User: What chemical problem does this site on a transcriptional repressor from Bacteria candidate phyla pose for a 74-residue minibinder?

Target: MQTTLLKERLKAHGMSITKPRTRIFEYFLMAERPVTIQELVAENNTIHYATIYRTIHSLMQAGVIQQVPIGFTYTYELSDVFKPHHHHVTCEVCHKSMIVHSRDIENLMHRVTIQAGMQPTRHHFEAYGICQACVSE

Starting binder: PSLREFLDILLQIAHRHQSDPELSDAAEKIYAAVEDIHDKGENVTVAQLIERLRAMGDPGVDQLVDETEAALNQ

Structure prediction before any mutation:
């Protein structure tokens, strides 16, 4: 199902489905947080690094992935077409993450962007805490 | 600089500009050229790679090569 949608998005942008494109897409399906290109290169070492750069470029052009700025760097994640409206809450001690889906978060981010005088396009929300296991140790 | 060092900087610069509509195609051409050299097992020097990239006649590619050379002159 997800691979069929991938193929349709690639075809709509004049692109074919390839093994690197499929492998990197599947990596993003399993990813629990946005990743840097350096992390992609390190974690997909059977793919040559120039191929990873090229694959990221093509997946961005096709709208399969989107860029997420974090500090002074960029990370990547699946676009809303494939993985809509998910956010992470991370334990600062053990680094386990939970995905949070909340309409209230979406409405708040939309509203504050408009109140700041901007047209909403995308947002990033991340929360940190200490999970119950780490608090009780 | 070694070929690997040059390639690392070249690819990082191309990646930095790949969302710029004027440089997006140039970035793709650079990625494709580096991938092709690897897939064919070619042994190229930095000078040979630069000559090949500039022979494309693409001002965007030339700009990205210029930026790479400038970064390595630091």
């Amino acid at each position: 199902m997800q691979t069929t949608l991938l193929k349709e998005r690639l075809k709509a942008h004049g692109m074919s489905i390839t093994k690197p494109r499929t492998r990197i897409f599947e990596y993003f399906l399993m990813a629990e947080r946005p990743v840097t290109i350096q992390e992609l290169v390190a974690e997909n070492n059977t793919i040559h690094y120039a191929t990873i750069y090229r694959t990221i470029h093509s997946l961005m052009q096709a709208g399969v992935i989107q860029q997420v700025p974090i500090g002074f760097t960029y990370t990547y994640e699946l676009s809303d077409v494939f993985k809509p409206h998910h956010h992470h809450v991370t334990c600062e001690v053990c680094h386990k993450s939970m995905i949070v889906h909340s309409r209230d978060i979406e409405n708040l981010m939309h509203r504050v962007t408009i109140q700041a005088g901007m047209q909403p396009t995308r947002h990033h929300f991340e929360a940190y805490g200490i999970c119950q296991a780490c608090v009780s140790e | 600089p070694s070929l690997r060092e040059f390639l690392d900087i070249l690819l990082q610069i191309a990646h930095r500009h790949q969302s710029d509509p004027e440089l997006s195609d140039a970035a793709e051409k650079i990625y494709a050229a580096v991938e092709d050299i690897h897939d064919k097992g070619e042994n190229v020097t930095v000078a040979q790679l630069i000559e090949r990239l500039r022979a494309m006649g693409d001002p965007g590619v030339d700009q990205l090569v210029d930026e790479t050379e400038a970064a390595l002159n630091q």

Expert: The site is mostly helical and mixes aromatic rings with polar and charged groups, so a binder has to cover the rings while giving the polar groups partners. Initially, the binder's first helix lies against target Tyr49 and Tyr53, and its second offers Glu28 and Glu35 to target Arg54. All structures and binding effects here are predictions, with no binder made or tested. Each design is compared with the parent, the best design up to that point.

User: If the starting binder acquires S24T, which way does binding move?

Expert: Upward, by prediction, so this design becomes the parent. Ser24, in the binder's second helix, hydrogen-bonds to target His57 and Gln61. Threonine, with its extra methyl, rests against Gln61 and has a backbone hydrogen bond with His57. The pose also shifts, bringing binder Leu7 and Asp8 onto target Tyr53 while Leu11 and His15 lose some contacts, so the benefit may not be purely local.

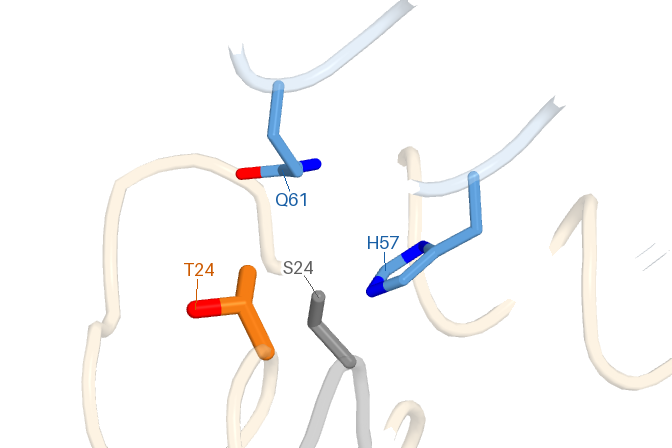
S24T beside target His57 and Gln61, with the old side chain gray, the new one orange and target residues blue. Throughout, dashed lines are the polar contacts of just the one model drawn; the description keeps to bonds found in a majority of the models.

User: Is E28R/E35K better, worse or the same as the parent?

Expert: Much worse in the prediction, which finds no reliable binding arrangement. Both binder glutamates form salt bridges with target Arg54, and Glu35 also hydrogen-bonds to target Thr51. Positive charges there probably repel the arginine, though neither replacement can be blamed individually.

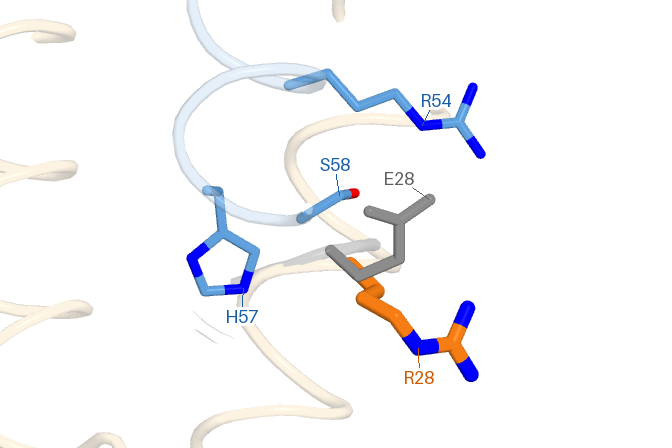
E28R laid onto the parent's pose, near target Arg54, His57 and Ser58.

User: What would you expect A27S to do to binding strength?

Expert: Probably weaken it greatly. Ala27, in the binder's second helix, only grazes target His57, and serine keeps no consistent contact. The pose shifts, pulling binder Leu7 and Asp8 off target Tyr53. A hydroxyl may be unwelcome here, and serine also favors helices less than alanine does.

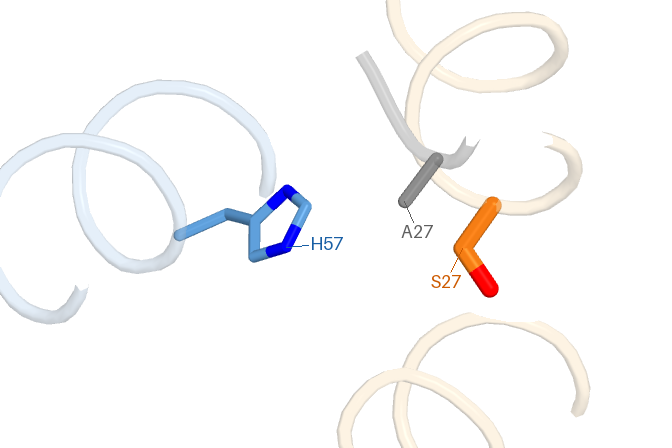
A27S near target His57.

User: Does L3A leave binding unchanged?

Expert: No, predicted binding falls sharply, and the complex has no dependable geometry. Leu3, early in the binder's first helix, just brushes target Tyr49, which hardly explains the loss. It may instead support the binder's own fold.

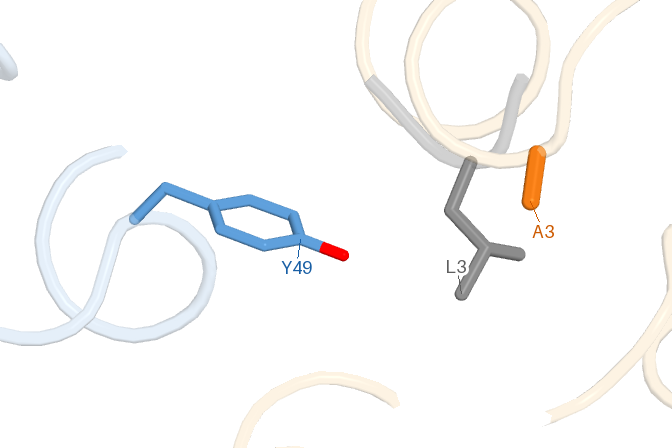
L3A superimposed on the parent's pose, near target Tyr49.

User: Suppose the parent takes L3F/L7I. Where does binding go?

Expert: Far downward, most likely. Binder Phe3 makes no lasting target contact. Binder Leu7 touches target Tyr49 and Tyr53, whereas isoleucine keeps only Tyr49. The pose moves, and binder Asp8 loses its hydrogen bond to Tyr53. Altered side-chain shapes may reseat the first helix, but their separate effects are unknown.

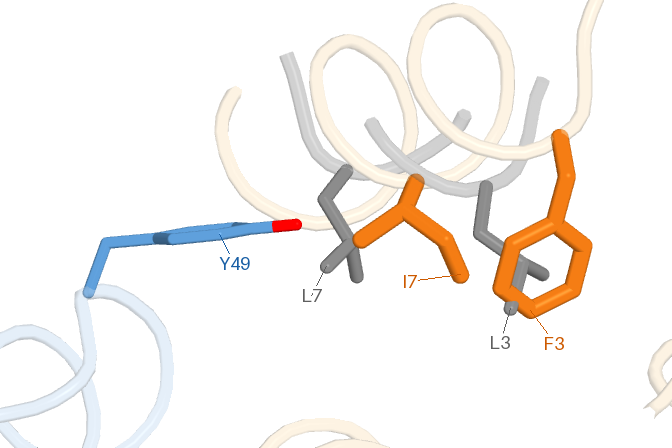
L3F/L7I near target Tyr49, with the old binder laid onto the new pose.

User: How does V34Y compare with the parent?

Expert: It is predicted to be worse. Val34, in the binder's second helix, sits against target Ala50. Tyrosine keeps that contact and reaches target Tyr49, even hydrogen-bonding to it. The added contacts don't explain the decline, although accommodating a large ring may carry a cost.

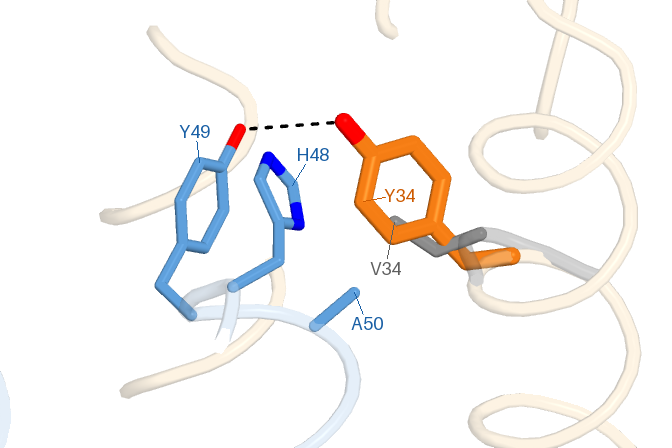
V34Y with target His48, Tyr49 and Ala50.

User: What effect, if any, should A27I have?

Expert: It should weaken binding substantially, according to the prediction. Isoleucine meets target His57 more fully than alanine does, but binder Leu11 loses contact with target Ile37. The extra bulk may disturb how the neighboring helix settles.

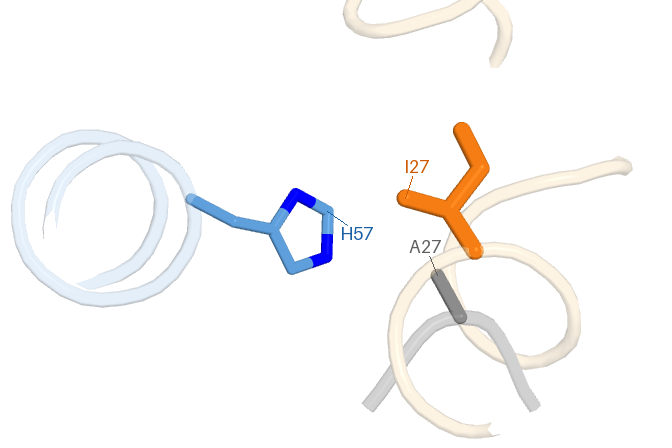
A27I beside target His57.

User: Does binding stay the same with A27L?

Expert: No, computed binding drops steeply. Leucine also presses against target His57, and binder His15 gains contact with target Met60, but the backbone hydrogen bond between binder Thr24 and His57 disappears. Leucine suits helices, so crowding is a likelier cause than helix preference.

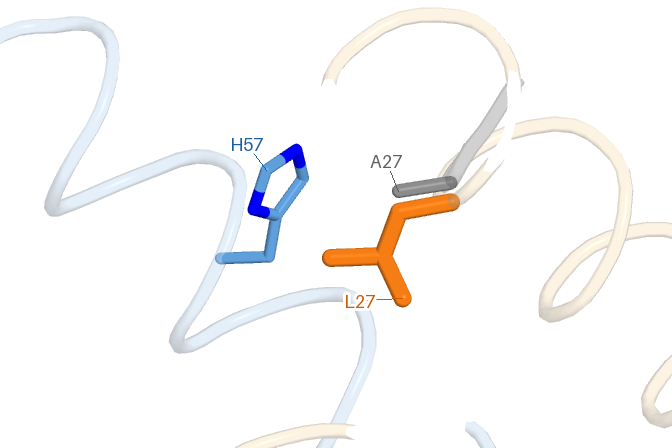
L27 from the A27L replacement, beside target His57.

User: With Q18N in the parent, which direction does binding take?

Expert: Probably neither; the prediction stays about flat, and the parent stands. Gln18, in a binder loop, skims target Gln61, and the shorter asparagine has no regular partner. That glancing contact seems to contribute little.

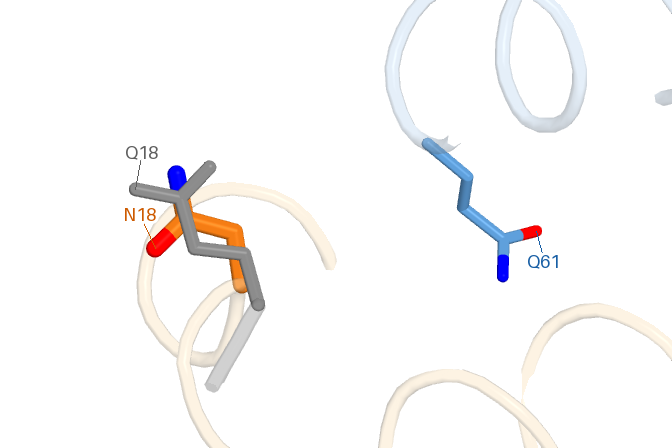
Q18N near target Gln61.

User: Is R4K better, worse or the same?

Expert: About the same in modelled binding, so it isn't kept. Arg4, in the binder's first helix, lies along target Val41 and Tyr49, while lysine retains only Tyr49. Either long, positive side chain apparently covers that ring adequately.

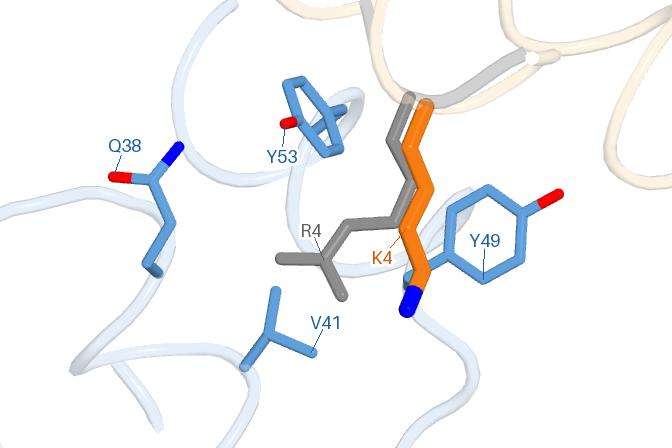
R4K with target Gln38, Val41, Tyr49 and Tyr53.

User: What do you expect from Y31F?

Expert: Stronger binding, probably, and this design becomes the parent, carrying Thr24 along. In the binder's second helix, either ring nestles among target Tyr53, Arg54 and His57. The unchanged contacts don't explain the gain, but removing the hydroxyl may spare the cost of burying a polar group.

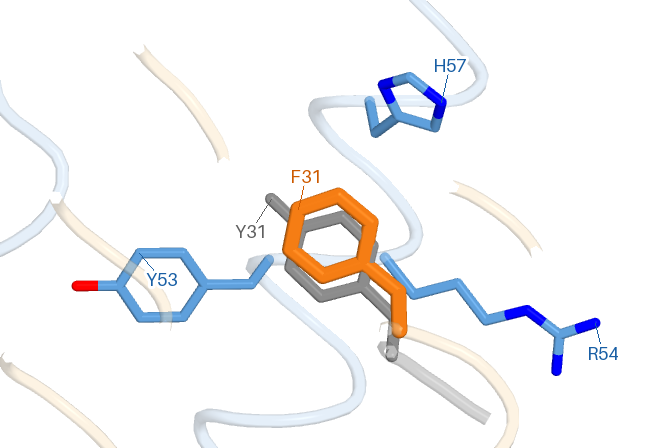
Y31F among target Tyr53, Arg54 and His57.

User: Is binding unaffected by A32K?

Expert: Yes, essentially, in the prediction, so Ala32 stays. This second-helix alanine scarcely reaches target Arg54, whereas lysine lies against it. Any benefit from that contact may be offset by bringing like charges together.

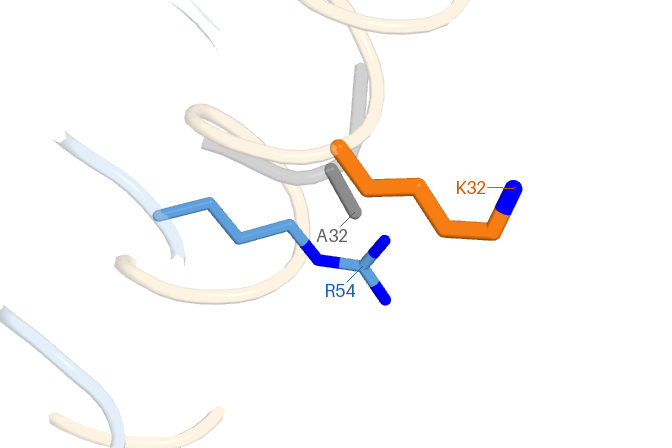
A32K beside target Arg54.

User: If the parent acquires L11Y, which way does binding move?

Expert: Sharply downward, most likely, with no trustworthy placement of the binder. Leu11, in its first helix, fills a largely hydrophobic patch formed by target Ile37, Tyr53, Ile56, His57 and Met60. Tyrosine is plausibly too large and polar for that space.

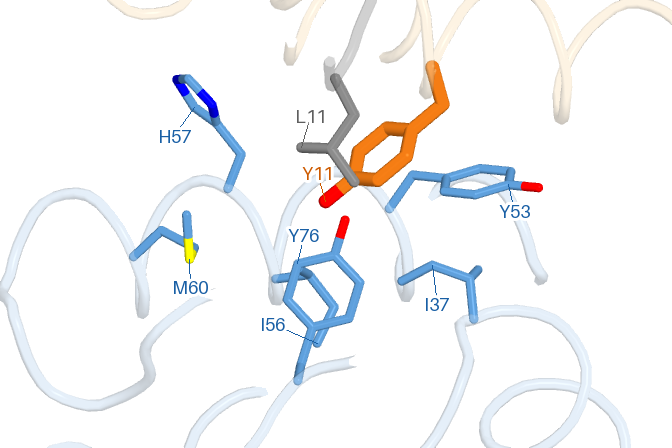
L11Y with target Ile37, Tyr53, Ile56, His57, Met60 and Tyr76.

User: Is A27V/E35H better than the parent, worse or equal?

Expert: Far worse, as predicted. Binder Val27 touches target His57, as alanine does in this parent, but binder Thr24 loses its backbone hydrogen bond with that histidine. Binder His35 preserves the hydrogen bond to target Thr51 while giving up the salt bridge with Arg54. Crowding and the lost charge could both contribute.

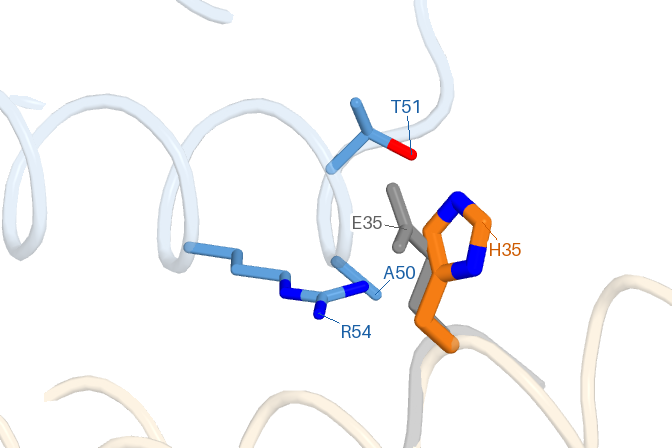
E35H with target Ala50, Thr51 and Arg54.

User: What would L11Q do to binding?

Expert: Probably weaken it severely. Glutamine only skims the target patch that leucine fills, and a new contact between binder Val34 and target Ala50 doesn't compensate. Since glutamine is near leucine in size, this position seems to need nonpolar character as well as fit.

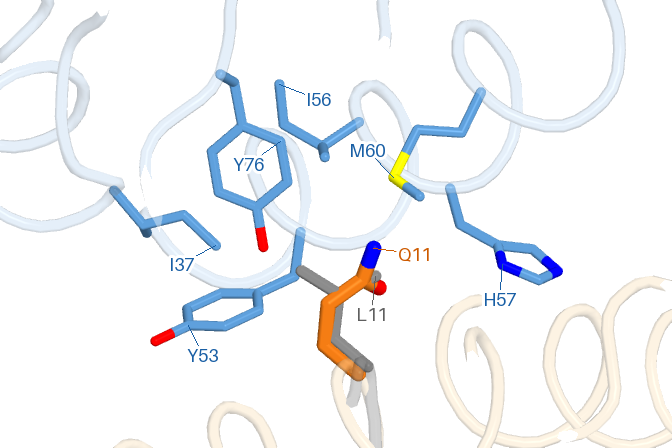
L11Q with target Ile37, Tyr53, Ile56, His57, Met60 and Tyr76.

User: Does R4N/F31Y leave binding unchanged?

Expert: No, expected binding goes far down. Binder Arg4 here spans target Val41, Tyr49 and Tyr53. Asparagine keeps Tyr49 and has a backbone hydrogen bond with Tyr53, but loses Val41. Binder Tyr31 keeps the ring's contacts, while the hydrogen bond between binder Thr24 and target His57 goes. Restoring tyrosine undoes an earlier gain, and shortening residue 4 may add to the loss.

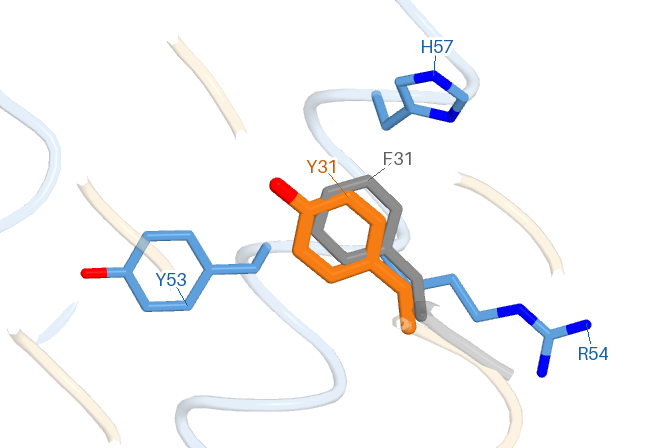
F31Y among target Tyr53, Arg54 and His57.

User: Suppose the parent takes E28D/H38Q. Where does binding go?

Expert: Upward, most likely, and both replacements are kept. Binder Asp28 maintains the salt bridge to target Arg54 with a shorter side chain. Binder His38 hydrogen-bonds to target His48, whereas glutamine lies against His48 and Tyr49 and hydrogen-bonds to the backbone of target Tyr49 and Ala50. Elsewhere, binder Gln12 gains hydrogen bonds to target Gln67 and Tyr76. These new bonds may help, but neither replacement can take sole credit.

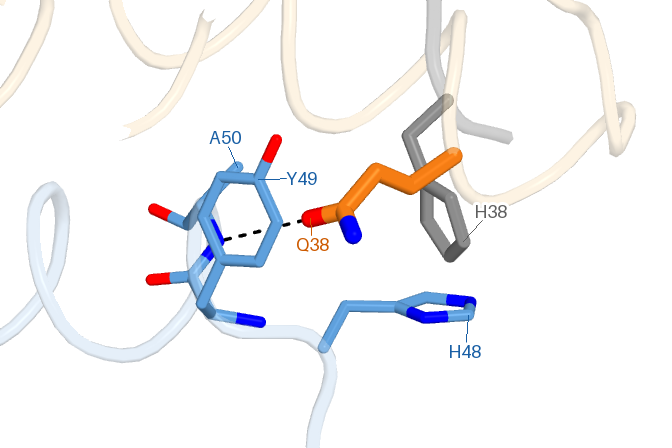
H38Q with target His48, Tyr49 and Ala50.

User: Which design is best overall?

Expert: The one carrying S24T/E28D/Y31F/H38Q. It is predicted to bind far better than the starting binder, with a confidently modelled interface.

Final binder: PSLREFLDILLQIAHRHQSDPELTDAADKIFAAVEDIQDKGENVTVAQLIERLRAMGDPGVDQLVDETEAALNQ

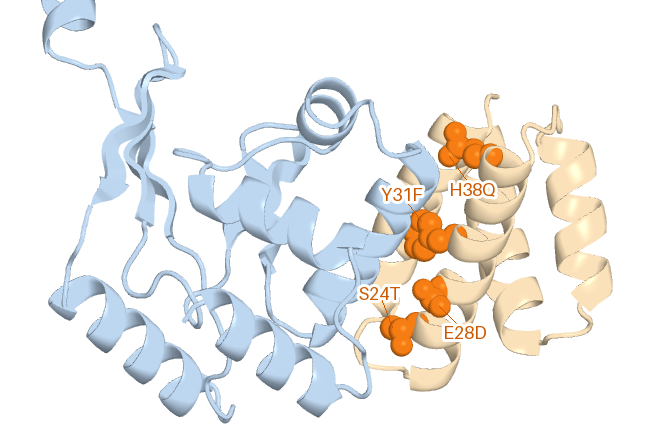
The whole final complex, with the target pale blue, the binder pale orange and side chains that differ from the start as orange spheres.

User: What does this target want from a binder?

Expert: The predictions favor a snug nonpolar center, with binder Leu11 against target Tyr53, Ile56, His57 and Met60, and binder Phe31 among Tyr53, Arg54 and His57. Nearby, they favor binder Leu7 over the target's Tyr49 and Tyr53, a long arginine or lysine at position 4, and Leu3 left in place.

Around that center, they favor acidic residues at binder positions 28 and 35 facing target Arg54, threonine at 24 beside target His57 and Gln61, and glutamine at 38, at least alongside Asp28, reaching the target backbone. Binder Asp8 and Gln12 supply further hydrogen bonds.

They disfavor reversing both acidic charges, making position 11 bulky or polar, putting tyrosine in place of Val34, and exchanging Ala27 for serine or a larger aliphatic residue. At this site, suitable size and polarity appear to matter more than extra contact.